How do you grip a surface crowded with negative charge? The target here is a Streptococcus protein of the ArsC/Spx/MgsR family, and the site mixes aspartates and glutamates with a handful of leucines. A binder has to accommodate both water-loving carboxylates and greasy side chains within one small patch.

The target sequence is: MSKEDTQVIDALYSEKNDLTIYHNQSCSKSLAVLELLREAGYEPRVINYLTETPSPAELASLGLNAKDLLRRTDQLYTDLELSDDLSDQEIFTLLAEHPSLIERPIVVYKGQALICRPPERVWELVQKK

The starting design, a 68-residue helical minibinder, is: MSPREKYRIAMERLRLLRRFLEAADSREARRRDRRRIRRLRRKVRREKLFPRDRQILLRAIREVLAMQ

In silico complex, binder last:
């Protein structure tokens, strides 16, 4: 395979993997973000984080504030009666074990992540075509 | 919350605290996690639980606290 062919393949591969959404089809804001992206001509990689649950390391790699990722208002979180002094790593462990507690949707574009609440925040990260 | 639901939640809380203890990388972190587990034990002793459920929980807690 020539060097030029490798560069073309790398460019195409990079564009295919540039945009990801951690999605919940039962969440109206998550659906809205996915629709906004598709209407603008994007085809994101869709991860159902409830069934394809990210590991603690994957959650940490997003670079988001751990406390912002945790849905503290969820009844499950309240029922667990965990202390307010959870470290970032403890939060990531909790979210990997209980993915329903992950705040959504999360959009990752060119290695940068954003929680898109409200949905229009997606345009802070992704260019509106 | 029913006694069975209280049991389920307490078991989930213990499972998470075990994971925290297993991941702890300092003496201070392990002491903090053990304090959290002892606090759960006090709650289990007070809660209205079916007697067998309480017995199972207290045994599981003892096993986690004995980990090195």
């Amino acid at each position: 395979m020539s060097k030029e062919d490798t560069q073309v393949i790398d460019a195409l591969y990079s564009e295919k993997n540039d945009l990801t959404i951690y999605h919940n089809q039962s969440c109206s804001k998550s659906l809205a973000v996915l629709e906004l992206l598709r209407e603008a001509g994007y085809e994101p990689r869709v991860i159902n984080y409830l069934t394809e649950t990210p590991s603690p390391a994957e959650l940490a790699s997003l670079g988001l504030n751990a406390k912002d990722l945790l849905r503290r208002t969820d009844q499950l979180y309240t029922d667990l009666e965990l202390s307010d002094d959870l470290s970032d790593q403890e939060i990531f462990t909790l979210l990997a074990e209980h993915p329903s507690l992950i705040e959504r949707p999360i959009v990752v574009y060119k290695g940068q992540a954003l929680i898109c609440r409200p949905p229009e925040r997606v345009w802070e990260l992704v260019q509106k075509k | 919350m029913s006694p069975r639901e209280k049991y389920r939640i307490a078991m989930e809380r213990l499972r998470l605290l075990r994971r925290f203890l297993e991941a702890a990388d300092s003496r201070e972190a392990r002491r903090r996690d053990r304090r959290r587990i002892r606090r759960l034990r006090r709650k289990v002793r007070r809660e209205k639980l079916f007697p067998r459920d309480r017995q199972i929980l207290l045994r599981a807690i003892r096993e986690v606290l004995a980990m090195q």

Every structure and every change in binding described here comes from computation, and none from measurement. Each variant is built from the best design so far, the incumbent, and compared with it. Residues numbered 76 and above belong to the target, and lower numbers to the binder.

Problem: R13, on the binder's first helix, lies against target L80 and E81, hydrogen-bonding to the backbone of L80 and forming a salt bridge with E81. After R13→M, is the binder predicted to bind more or less avidly?

Solution: Far less avidly, it seems, and the model cannot place it reliably. Methionine is long and flexible but has neither a charge nor a side-chain hydrogen-bond donor, so the polar contacts are probably what is missed.

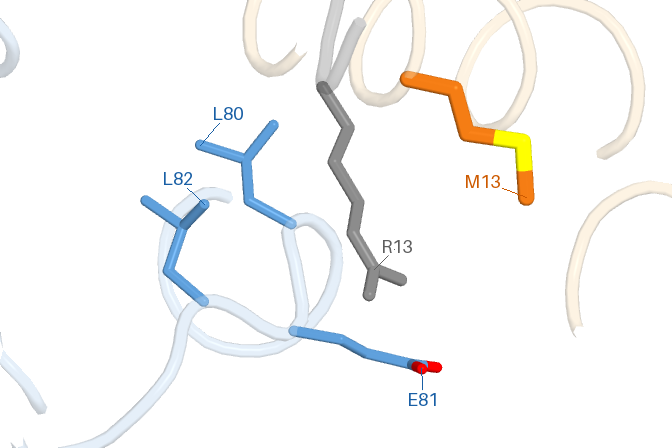
R13→M overlaid on the incumbent's pose near L80, E81 and L82, with the old side chain gray, the new one orange and target residues blue. Dashes in these pictures mark polar contacts in a single prediction; the text counts only contacts that most of the models share.

Problem: F20, further along that helix, rests on target L86, E90 and T93. Does F20→H raise predicted binding?

Solution: It doesn't; it lowers it sharply, leaving no trustworthy pose. Histidine keeps a flat ring, but a smaller, more polar one that likely suits L86 poorly.

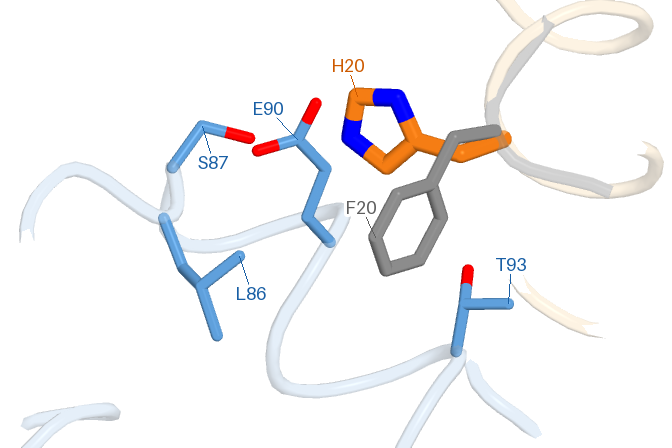
F20→H overlaid on the incumbent's pose, beside L86, S87, E90 and T93.

Problem: R15, also on helix 1, makes a salt bridge with target E97. Is predicted binding impaired by R15→Y?

Solution: No, it's preserved. The tyrosine leans on E97, so either packing compensates for the lost charge pair or that pair contributes little. The incumbent stays.

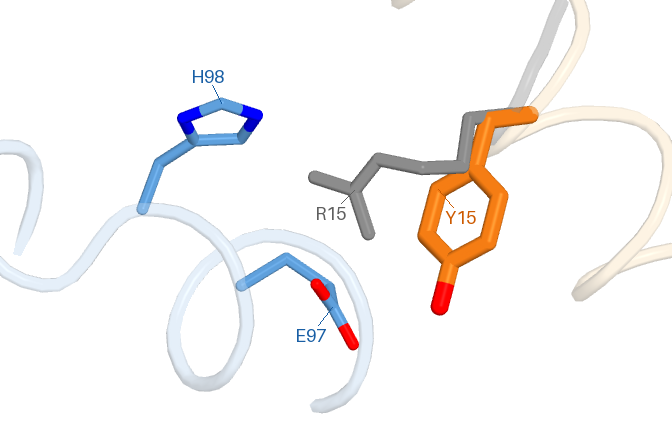
R15→Y, with target E97 and H98.

Problem: F20 contacts L86, E90 and T93, while D33 on helix 2 sits near the like charge of E90. How should the variant with F20→M and D33→T be ranked against the incumbent in predicted binding?

Solution: Below it. M20 keeps E90 and T93 but loses L86, and T33 only grazes E90. Binder L16 gains L82 but lets go of L80 and H98, and E12 stops packing against H98. Poorer hydrophobic fit may outweigh any relief from repulsion, though the two edits cannot be separated.

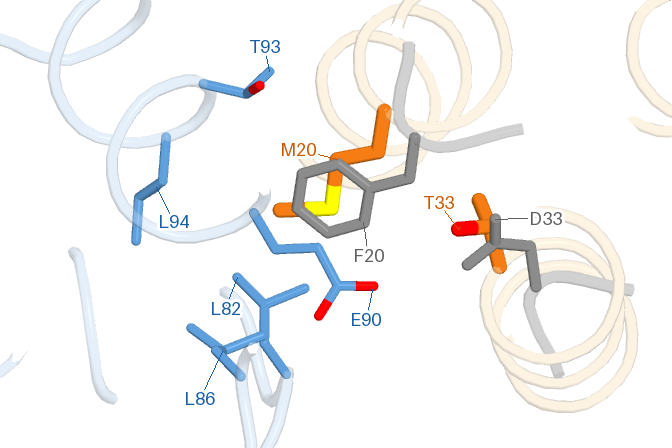
F20→M and D33→T among L82, L86, E90, T93 and L94.

Problem: R13 pairs with E81 and the backbone of L80. Is predicted binding preserved in the R13→E variant?

Solution: No, it's greatly reduced, and the docking becomes uncertain. Glutamate cannot donate the hydrogen bond, and it would presumably repel E81.

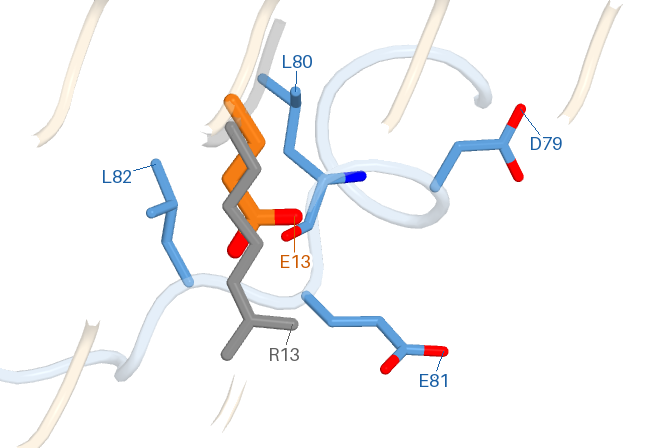
R13→E, with target D79, L80, E81 and L82.

Problem: I9, on helix 1, touches target D79, one turn from R13 and its contacts with L80 and E81. After I9→V and R13→W, is modelled binding more or less avid?

Solution: Much less avid, it seems, with no dependable placement. Tryptophan's bulk is probably no substitute for arginine's charge, although the shorter valine may share the blame.

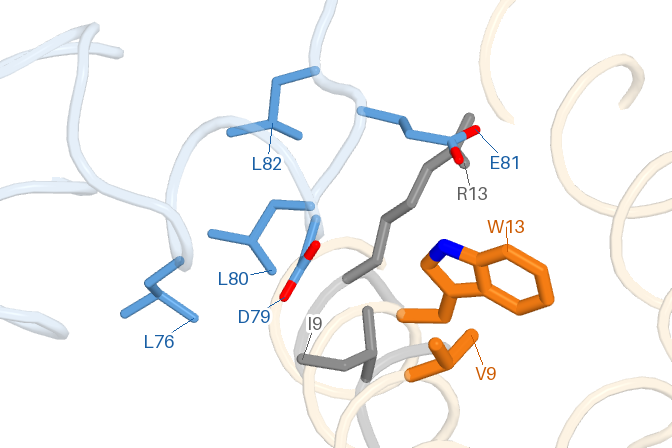
I9→V and R13→W overlaid on the incumbent's pose, near L76, D79, L80, E81 and L82.

Problem: R34, on helix 2, has no lasting contact with the target. Does R34→K raise predicted binding?

Solution: It doesn't; binding is flat. Lysine keeps the charge and also stays clear of the target. Elsewhere, E12 picks up a contact with L80 to no evident benefit, and the edit is not kept.

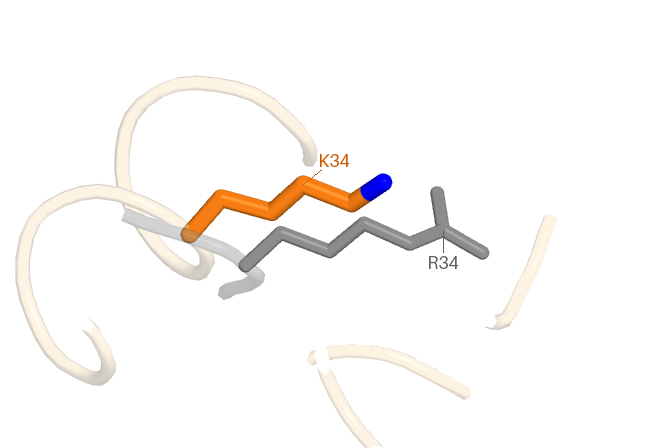
R34→K, with no target residue near enough to draw.

Problem: M1, in the binder's opening loop, touches D79, while R19 on helix 1 lies against T93 and forms a salt bridge with E97. Is predicted binding impaired by M1→I together with R19→V?

Solution: No, it's about the same. I1 no longer holds D79, and V19 merely brushes T93. That salt bridge appears dispensable, at least in this pairing. Neither edit is carried forward.

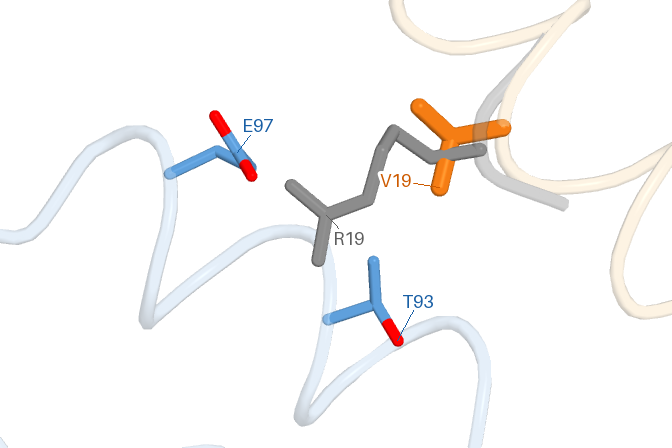
R19→V, with target T93 and E97.

Problem: R13 engages L80 and E81, and R36 on helix 2 forms salt bridges with target D85 and E90. Where should the variant with R13→H and R36→K rank in predicted binding?

Solution: Far below the incumbent, without a credible pose. Histidine is short and mostly neutral, while lysine keeps the charge but lacks arginine's broad, forked tip. Either edit could be responsible.

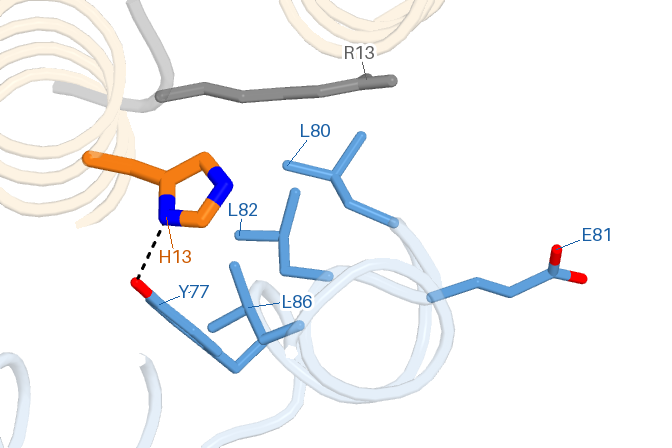
R13→H amid Y77, L80, E81, L82 and L86.

Problem: M1 packs against D79. Is predicted binding preserved with M1→I alone?

Solution: No, it's reduced. Isoleucine again makes no stable contact, perhaps because its branched side chain has less reach. The same edit cost nothing apparent alongside R19→V, so the valine may have offset it, but the contacts don't show how.

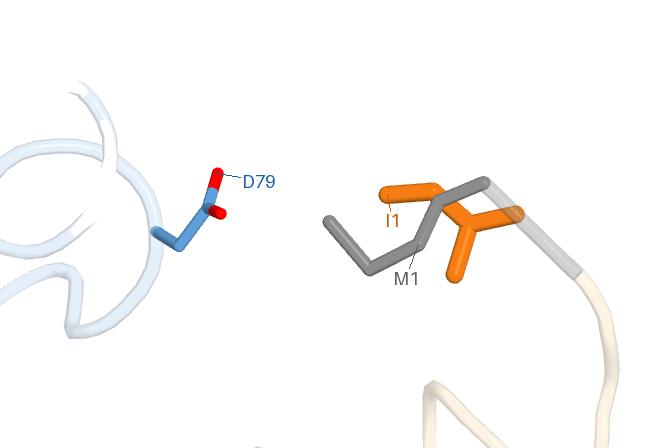
M1→I beside target D79.

Problem: R36 bridges the carboxylates of D85 and E90. After R36→L, is the binder expected to bind more or less avidly?

Solution: Far less avidly, it seems, and the model settles on no convincing arrangement. Leucine can pair with neither acid, which suggests that this double salt bridge anchors helix 2.

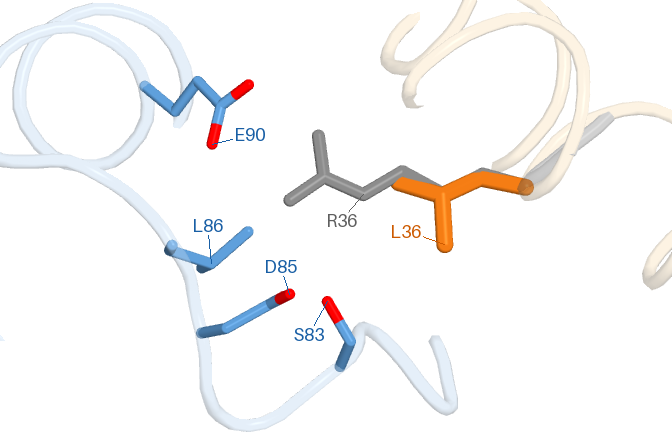
R36→L overlaid on the incumbent's pose, near S83, D85, L86 and E90.

Problem: A10, on helix 1, makes no consistent contact with the target. Does A10→M raise predicted binding?

Solution: It does, by a large margin, and this variant becomes the incumbent. M10 doesn't engage the target either, but its neighbors I9 and E12 now pack against L80. The larger side chain may steady or reposition the helix, though the contacts only partly explain so large a gain.

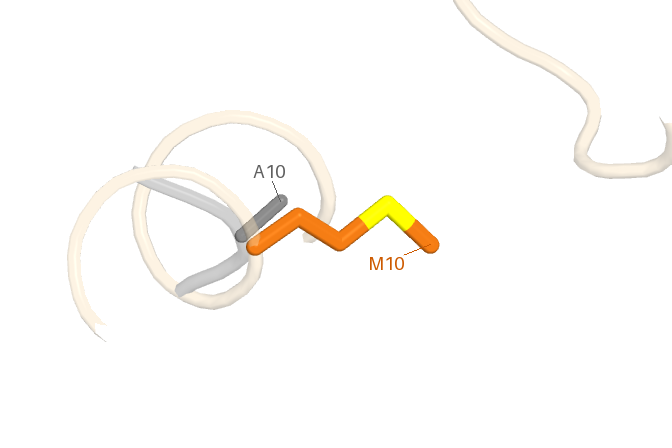
A10→M, with no target residue within drawing range.

Problem: In the new incumbent, R13 hydrogen-bonds to the backbones of L80 and E81, packs against both and against L82, and keeps its salt bridge. D53, on helix 3, has no regular target contact. Is predicted binding impaired by R13→M with D53→E?

Solution: Yes, severely, and the pose is again unreliable. Since R13→M did the same alone, it is the likely cause, and M10 does not rescue it.

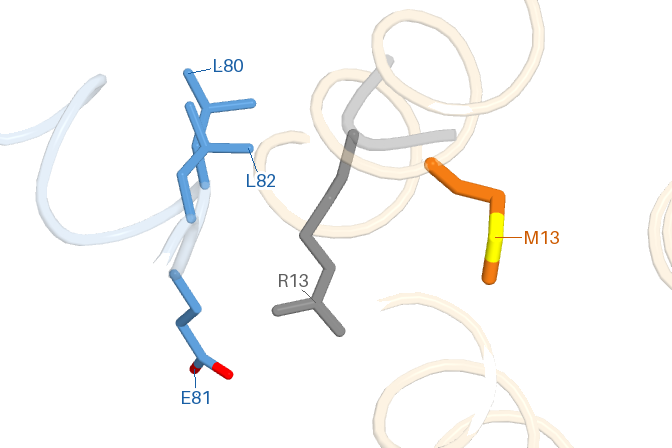
R13→M overlaid on the incumbent's pose, beside L80, E81 and L82.

Problem: R13 holds that same network with L80, E81 and L82. How should R13→H, on its own, be ranked in predicted binding?

Solution: Far below the incumbent, with no well-defined complex. Histidine probably lacks the length and dependable charge to serve both the backbone and E81. This edit alone could account for the earlier drop alongside R36→K, so lysine at 36 remains an open question.

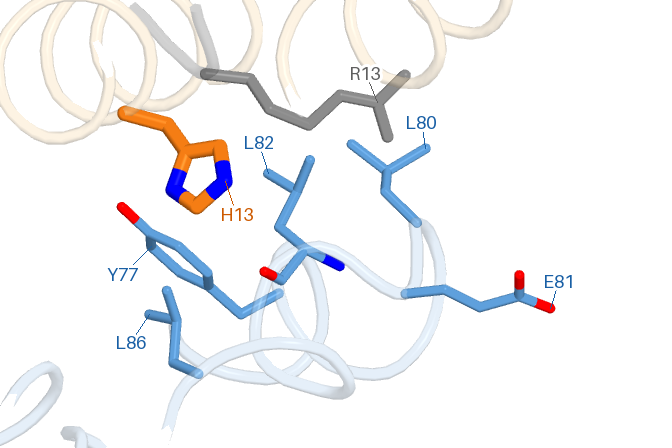
R13→H, with target Y77, L80, E81, L82 and L86.

Problem: D33 places a negative charge close to target E90. Is predicted binding preserved in the D33→N variant?

Solution: Preserved and improved, so the edit joins M10 in the incumbent. Asparagine is nearly the same shape as aspartate, but its neutral amide donates a hydrogen bond to E90. A repulsion has apparently become an attraction.

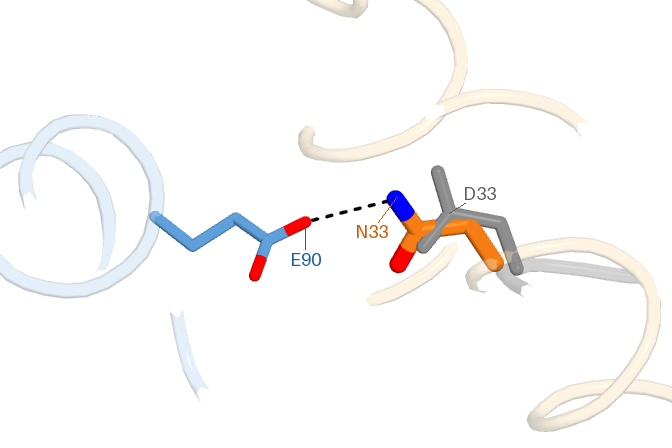
D33→N beside target E90.

Problem: L17, on helix 1, only skims target L82, and R19 forms a salt bridge with E97. After L17→Y and R19→K, is modelled binding more or less avid?

Solution: More avid, it seems, and both edits are kept. Y17 packs against L82, while K19 retains the salt bridge and also lies along E97. L16 gains L82 and R36 gains S83, though R13 stops packing against E81. Fuller coverage of L82 is a plausible reason, but neither edit is tested alone.

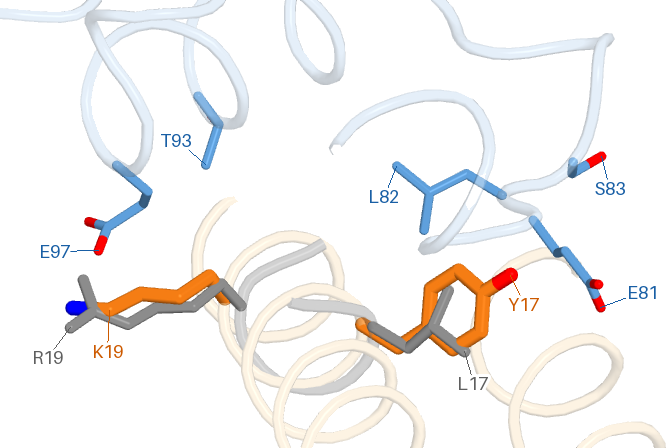
L17→Y and R19→K, with target E81, L82, S83, T93 and E97.

That variant is the best overall. It carries A10→M, L17→Y, R19→K and D33→N, has a confidently modelled interface, and is predicted to bind far better than the starting design.

Its sequence is: MSPREKYRIMMERLRLYRKFLEAADSREARRRNRRRIRRLRRKVRREKLFPRDRQILLRAIREVLAMQ

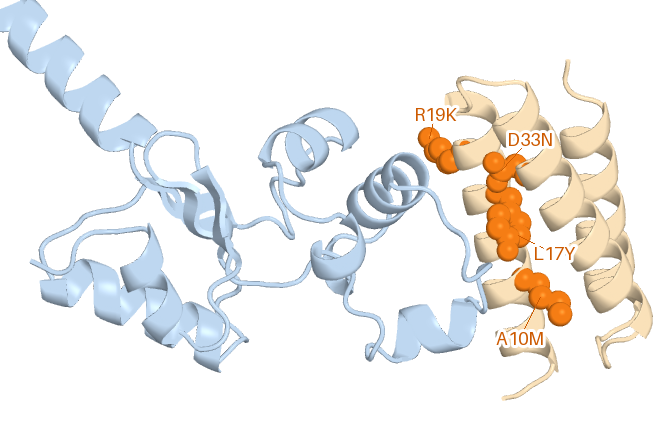
The final complex, with the target pale blue, the binder pale orange and the side chains that differ from the start as orange spheres.

So what does this target want? The predictions favor arginine at binder position 13, reaching E81 and the backbone of L80, and at 36, spanning D85 and E90. Between them, they favor a hydrophobic surface over the target's leucines, with L16 in the middle, phenylalanine at 20 against L86, and possibly tyrosine at 17 against L82. Methionine is preferred at 10, despite making no direct contact, and more tentatively at 1. Near E90, position 33 does better with a neutral hydrogen-bond donor than with an acid.

Positions 15 and 19, facing E97, look more forgiving, so the salt bridges are evidently not all worth the same. What the predictions discourage is replacing R13, making position 36 hydrophobic, trading F20 for a smaller polar ring, or pointing a carboxylate at the target's own.